The target is a blue (type 1) copper domain-containing protein from a Thermoleophilaceae bacterium.

Target sequence, possibly one domain of the protein: MRWLLPALCVPIAALAGCGSDDEAPTRTVRVGAGQPVRVVGSEYAFDPGRIVVAGGAAGLRITLDNQGDLAHNITVFDGDAEIGGLSSFPGGEQRTTTVRVKPGRYRFVCTVADHEELGMEGELEVRR

Starting minibinder: QSVQYYVERYKKDMKTPEEAQTDLDGLEKFLKKLKKQKGSKKAKKLAKIAEAQIQALKEMLAA

Modelled complex:
């Protein structure tokens, strides 16, 4: 009896045990219109790293929970325009802001020092 | 990006002495956590960056 198994093995990413495990998966959170969103900050990431808001333009209430050891903020950009966010504050604290958004795609970043370049950035999508 | 690149980017973020001391304290705690993790390539790079930033802050506070 000869059986040909399809070699549908996938490409593996080779990996490396060392190099590729440096990137954590980005978590996406989906919220409805008017619902607040909580983001955990640490060195150097936001969790979730992607937020999707249903239901169109509104004030989006964002709480940044700084669970790191360094000061962090969260600042929301529409292209190059800063449209809202928080001033930086120490680790172990949390702060809340409301950002007025309309349907579109935005970035949120930590603007402290080099934190964005070290990975402290995320995406915000507001659906109609 | 090299360690020196991140040190220079960090220096461009203007700080008061009080902010610099707070950052120094936080970086020392962060570095201690990184050293406990051991082994990951990212953690080793971040530790080298943090060590250099700690030294830069100490020099700024001493001036």
């Amino acid at each position: 009896m000869r059986w040909l198994l399809p070699a549908l093995c996938v490409p593996i990413a080779a990996l490396a045990g060392c190099g590729s495990d440096d990137e954590a998966p980005t978590r996406t959170v989906r919220v409805g219109a008017g619902q607040p969103v909580r983001v955990v900050g640490s060195e150097y990431a936001f969790d979730p790293g992607r937020i999707v808001v249903a239901g169109g333009a509104a004030g989006l209430r964002i709480t940044l929970d700084n669970q790191g050891d360094l000061a962090h903020n969260i600042t929301v950009f529409d292209g190059d325009a800063e449209i809202g966010g928080l001033s930086s504050f120490p680790g172990g604290e949390q702060r809340t802001t409301t950002v007025r958004v309309k349907p579109g795609r935005y970035r949120f970043v930590c603007t402290v020092a080099d934190h964005e370049e070290l990975g402290m950035e995320g995406e915000l999508e507001v659906r109609r | 990006q090299s360690v020196q690149y991140y040190v220079e980017r960090y220096k461009k973020d203007m700080k008061t002495p009080e902010e610099a001391q707070t950052d120094l304290d936080g970086l020392e705690k962060f570095l201690k956590k990184l050293k406990k993790q051991k082994g990951s390539k990212k953690a080793k790079k971040l530790a080298k960056i943090a060590e250099a930033q700690i030294q830069a802050l100490k020099e700024m506070l001493a001036a």

All structures and binding outcomes here are a model's predictions about the interface, and none has been measured.

Trial 1 combines Y6P in helix 1 with D25Q in helix 2 and ranks worse than the starting design. The binder's Y6 rests against target D114, a contact that proline loses, while position 25 has no lasting partner before or after. The binder also shifts on the target. Proline may disturb the first helix, though its effect cannot be separated from that of D25Q.

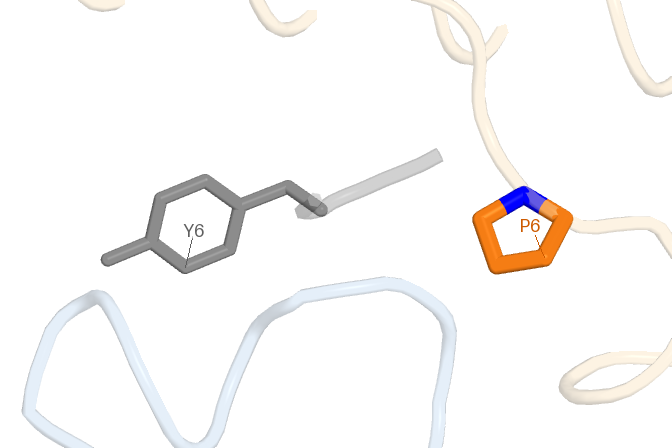
Y6P with the old binder laid onto the new pose, old side chain gray and new orange; target residues, blue in close-ups, are too distant to appear. Only one of the repeated predictions is pictured each time, with dashes for its possible hydrogen bonds; a bond that most other predictions lack is treated as absent in the text.

Trial 2, G26Y with K42N, scores far below the running best. The binder's G26, in helix 2, lies just within reach of target D69 and L70, and its K42, in helix 3, grazes target D22. The model cannot place the variant reliably, so there are no new contacts to read. One plausible cause is that a tyrosine ring does not fit where glycine lets the helix approach the target loop.

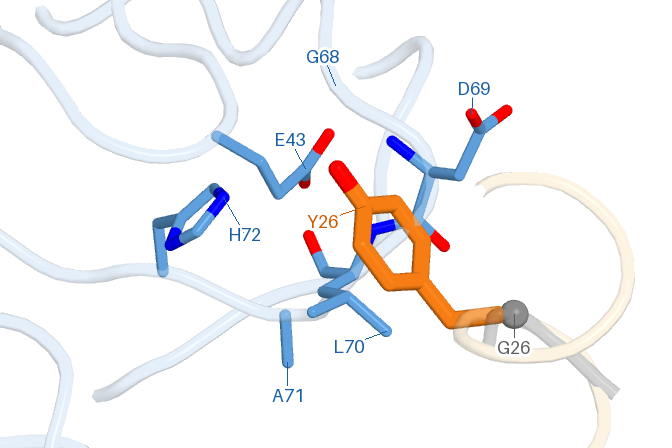
G26Y laid onto the earlier design's pose, with target E43 and the loop from G68 to H72.

In trial 3, L27Y and Q53R together are predicted to be harmful. Tyrosine in helix 2 keeps leucine's contact with target L70 and adds a hydrogen bond to target H115. Arginine in helix 3 turns a marginal contact with target D114 into a salt bridge. These apparent gains do not explain the result, although burying polar groups can cost more than their new bonds repay.

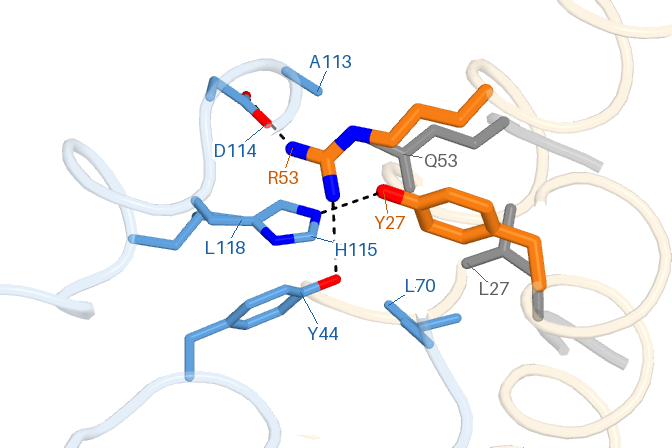
L27Y and Q53R among target Y44, L70, A113, D114, H115 and L118.

Trial 4 makes D23V alone, and by the model the design is far less likely to bind. Aspartate at this helix 2 position only brushes target L70, and valine holds no stable contact at all. So small a contact change hardly accounts for the drop. Valine's branched shape is a modest fit for a helix, and the lost charge may also matter.

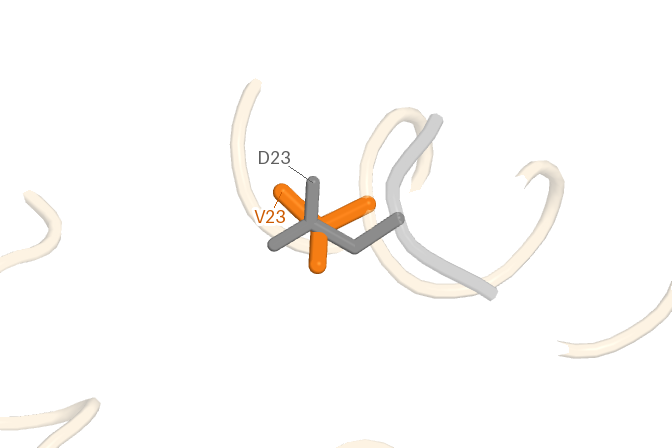
D23V, with no target residue near enough to be drawn.

Trial 5 pairs L27Y with I49W and ranks far worse. In the running best, binder L27 meets target L70 and binder I49, in helix 3, meets target L118, both as aliphatic pairs. The variant has no dependable placement on the target. Since L27Y still allowed docking in trial 3, suspicion falls on the bulk of tryptophan or on the two rings together.

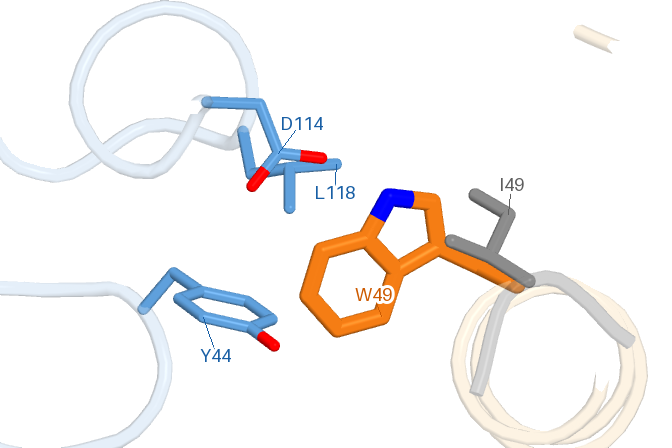
I49W laid onto the earlier design's pose, beside target Y44, D114 and L118.

F30R, in trial 6, scores below the running best. The binder's phenylalanine extends from helix 2 to lie against target E43 and Y44. Arginine forms a salt bridge with that glutamate but gives up the tyrosine. The exchange suggests that aromatic packing is worth more here than a charge pair.

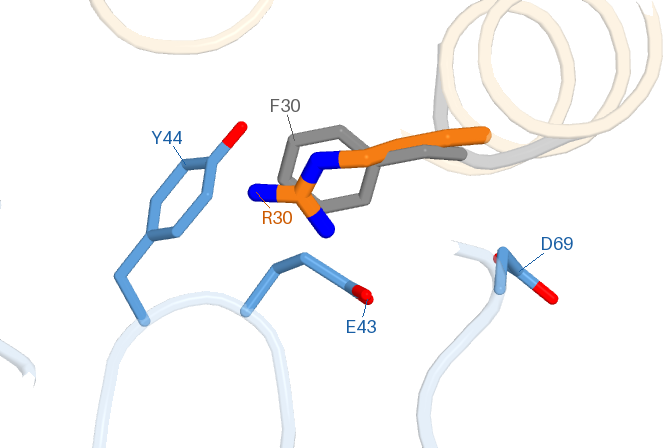
F30R beside target E43, Y44 and D69.

Trial 7 introduces K33R, which is predicted to be harmful. Lysine at this helix 2 position both lies against target D69 and forms a salt bridge with it. Arginine bridges to target E43 as well as D69, but the packing disappears. Positive charge alone seems insufficient, and the fit of the lysine chain probably counts too.

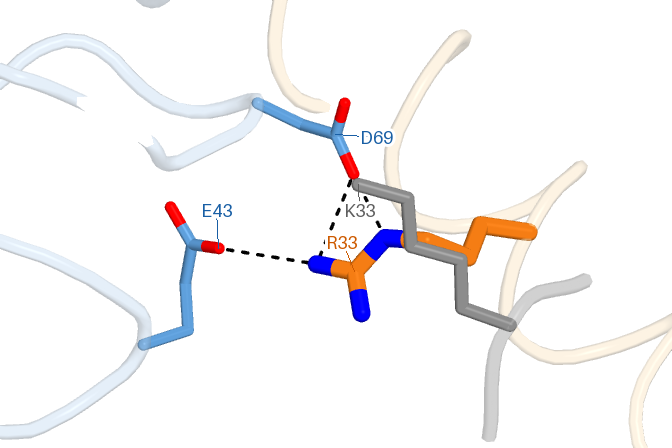
K33R with target E43 and D69.

With F30P, trial 8 falls far below the running best. The mutation removes the ring that covers target E43 and Y44, and the model finds no convincing arrangement for the complex. Proline also lacks the backbone hydrogen bond donor that a helix needs, which may be why it fares worse than arginine here.

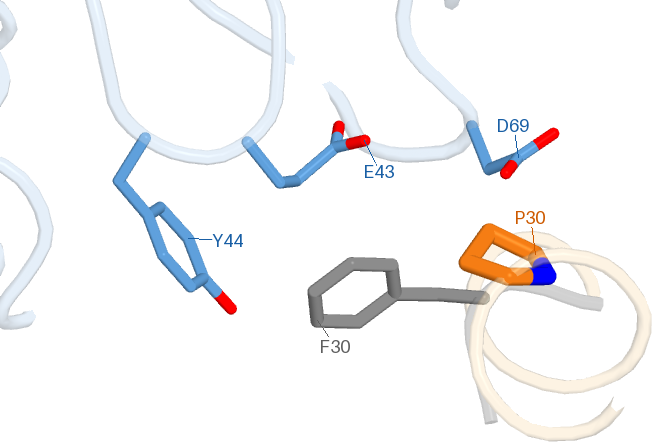
F30P laid onto the earlier design's pose, near target E43, Y44 and D69.

Trial 9 combines S40R and L46F and ranks better, so both mutations enter the running best. Binder position 40 lies in a loop and has no persistent target contact with either side chain. In helix 3, phenylalanine keeps leucine's contact with target Y44, now pairing two aromatic rings. Elsewhere, binder K15 gains a hydrogen bond to target S88, binder T22 settles against target P90, and binder K29 forms a salt bridge with target D69. Location makes L46F the likelier contributor, but the trial does not isolate it.

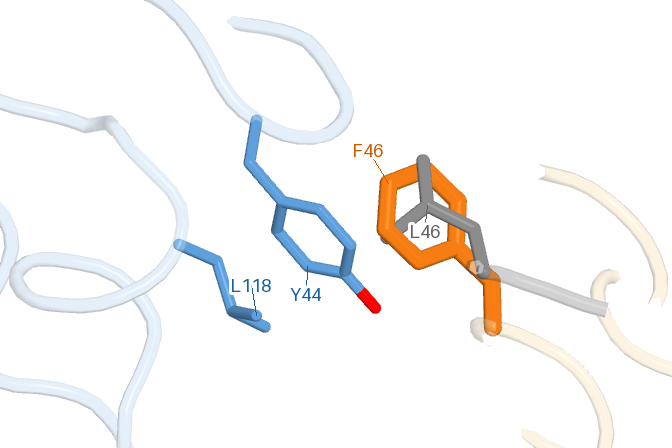
L46F with target Y44 and L118.

In trial 10, R9Q with F30W is predicted to be harmless but no improvement, and neither is kept. The binder's R9, in helix 1, lies against target A113, hydrogen bonds to its backbone and pairs with target E117. Glutamine retains only a faint contact with that alanine, and binder Y10 loses its packing there. Tryptophan preserves the contacts of binder F30 with target E43, Y44 and L70 while adding a hydrogen bond to Y44. A gain at one site may offset a loss at the other, or both may matter little.

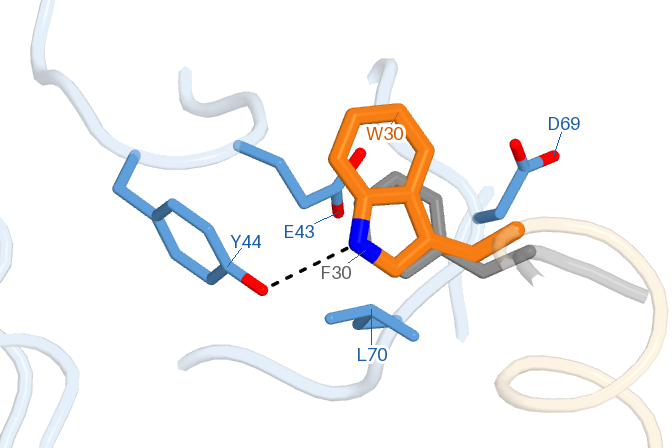
F30W among target E43, Y44, D69 and L70.

Trial 11, D13N, scores far below the running best. The binder's D13, in helix 1, skims target T111, V112 and A113. Asparagine stays near target T111 and A113 only, and binder R9 no longer rests on the latter. Because the two side chains are so alike in shape, the result points to the negative charge, perhaps as a means of positioning the binder's R9 one turn away.

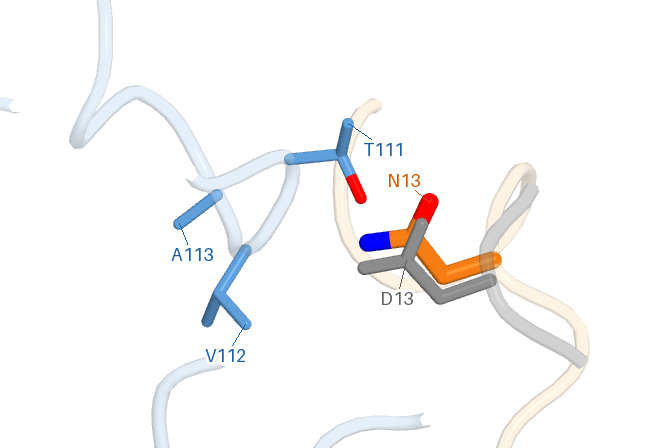
D13N beside target T111, V112 and A113.

Trial 12 makes D13I and K33H, leaving a design that the model finds far less likely to bind. Isoleucine keeps only a glancing contact with target A113, and histidine loses lysine's salt bridge and close packing with target D69. Binder Y10, K15 and T22 also lose their respective contacts with target A113, S88 and P90. Each mutation removes a charge, and either could be responsible.

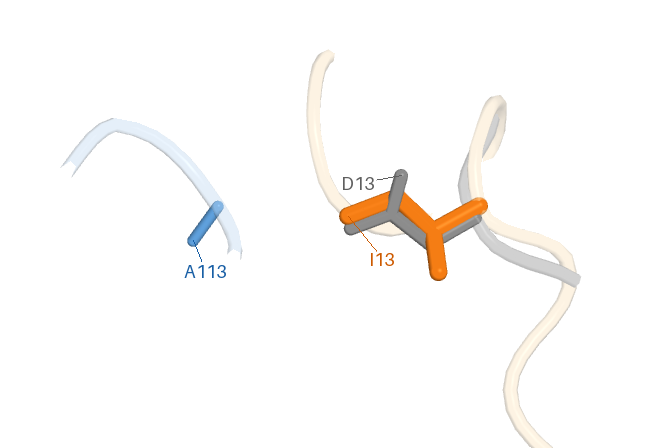
D13I near target A113, with the old binder laid onto the new pose.

G26N, in trial 13, ranks far worse. Asparagine makes the same slight contacts with target D69 and L70 as glycine, but its neighbours on helix 2 suffer: binder T22 leaves target P90, and binder K29 loses its packing and salt bridge with target D69. A side chain here may keep the helix from seating closely.

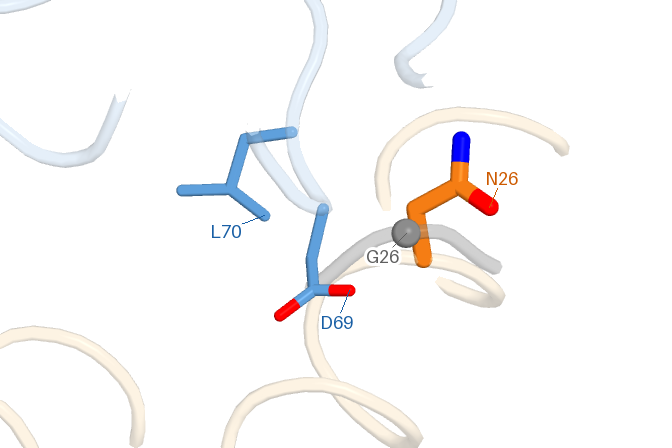
G26N with target D69 and L70.

Trial 14 couples G26R with K41N and scores below the running best. Arginine reaches toward target D69, L70, A71 and P90 without engaging any firmly, while the new asparagine in helix 3 comes just within range of target D21 and D22. Binder Y10, K15 and T22 lose their contacts. The result again fits a preference for glycine at 26, although the milder penalty than with G26N suggests that size is not the whole explanation.

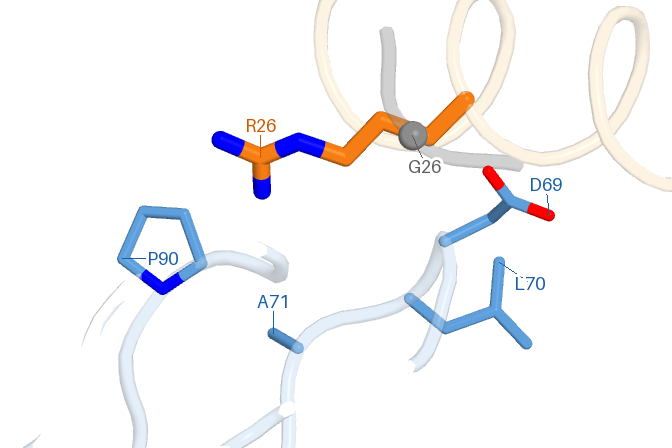
G26R near target D69, L70, A71 and P90.

In trial 15, K29D and R40S are together predicted to be helpful, and the variant becomes the running best. Aspartate in helix 2 gives up lysine's packing and salt bridge with target D69, and binder position 40 returns to serine, still without a steady partner. Meanwhile binder F30 gains contact with target D69, and binder Y6 with target A113. The lost salt bridge is evidently dispensable in the model. Better seating of other side chains may explain the gain, but neither mutation can take sole credit.

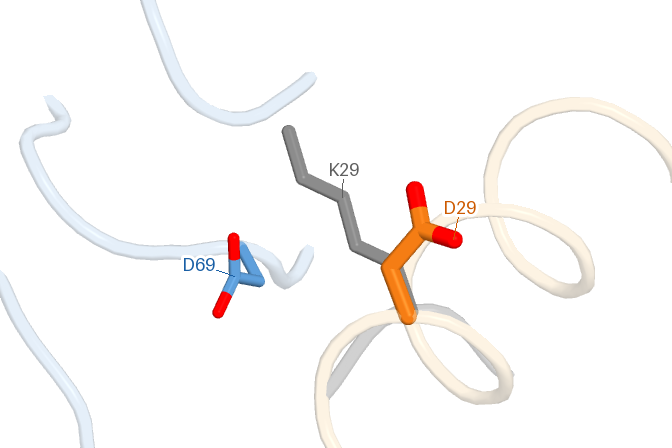
K29D with target D69.

Trial 16 tests K33H alone, and it ranks far worse. Histidine replaces lysine's packing and salt bridge at target D69 with a hydrogen bond. The binder shifts: its Y5 gains a hydrogen bond to target E117, but its Y6 and Y10 leave target A113 and its T22 leaves target P90. A shorter, mostly neutral side chain apparently cannot anchor this part of helix 2.

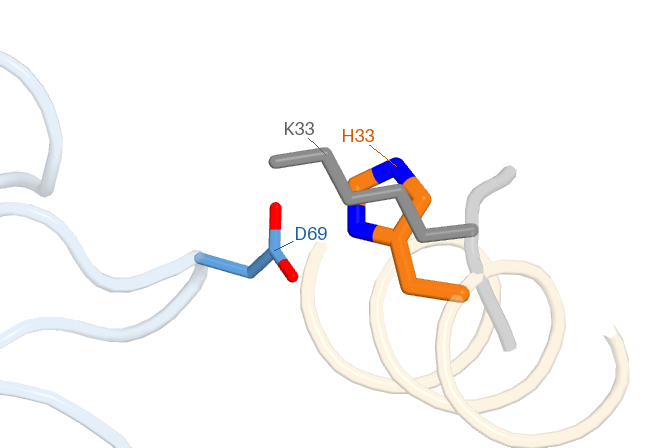
K33H beside target D69.

Y5H, in trial 17, makes the design less likely to bind, by the model. Tyrosine near the start of helix 1 lightly contacts target D114 and E117, whereas histidine has no regular partner. The smaller ring may simply fall short of this edge of the site.

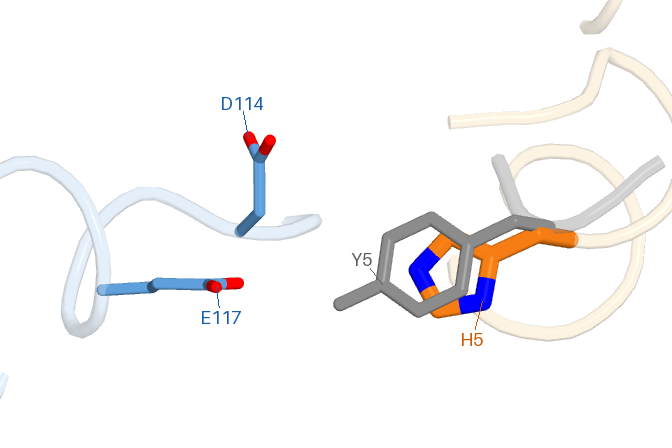
Y5H with target D114 and E117.

Trial 18, D23E, scores above the running best and is carried forward. Aspartate only grazes target A71, while glutamate lies against target L70 and A71 and hydrogen bonds to the A71 backbone. The extra methylene seems to provide the reach that both aspartate and valine lack, with the charge preserved. The gain comes even though binder Y6 loses its contact with target A113.

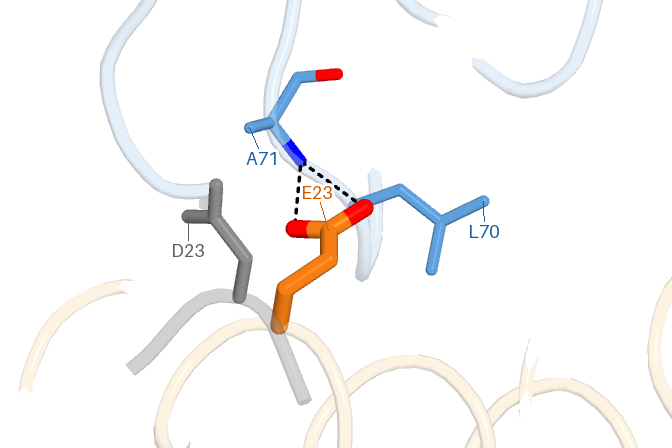
D23E beside target L70 and A71.

The best design overall is that of trial 18, which differs from the start by D23E, K29D and L46F. It ranks far better than the starting design, and its interface is predicted with confidence.

Final sequence: QSVQYYVERYKKDMKTPEEAQTELDGLEDFLKKLKKQKGSKKAKKFAKIAEAQIQALKEMLAA

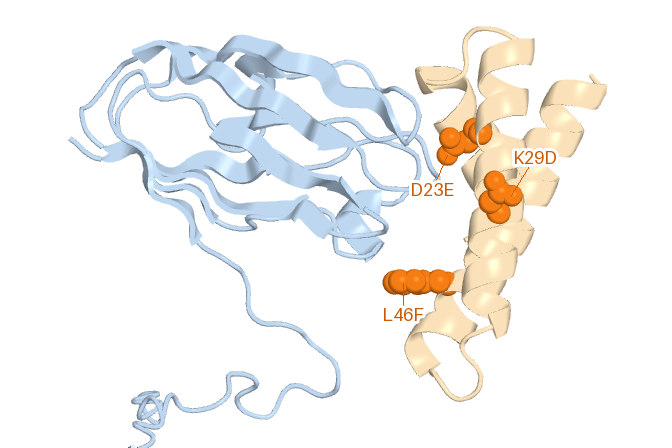
The whole final complex, with the target pale blue, the binder pale orange and the side chains that differ from the start as orange spheres.

The predictions favor a binder that lays helix 2 closely along the target's D69 to A71 loop. On the binder, that means glutamate at 23 to reach the loop's backbone, glycine at 26, leucine at 27 against target L70 and lysine at 33 against target D69. Binder T22 extends this surface to target P90. Position 29 needs no positive charge, and the best design has aspartate there.

Around target Y44, the model prefers an aromatic ring at binder position 30, where phenylalanine serves and tryptophan is tolerated alongside R9Q. Binder F46, which arrived in a favorable pair of mutations, meets the same tyrosine, and the aliphatic binder I49 covers target L118.

The target's T111 to D114 loop is held mainly by helix 1. Binder Y5 and Y6 lie against target D114, which hydrogen bonds to binder Y6 and Q53. Binder R9 bonds to the backbone of target T111 and A113, and binder Y10 rests on that alanine. Position 13 favors aspartate, which in the best design contacts target V112 and hydrogen bonds to target S88.

The predictions argue against proline in the binder's contact helices, replacing its G26, neutralizing its D13, valine at 23, arginine at 30, and arginine or histidine at 33. Larger residues at 27, 49 and 53 also look unfavorable, though they were tried only in pairs. An added salt bridge is a poor guide on this acidic surface: each arginine that forms a new one belongs to a design that ranks worse.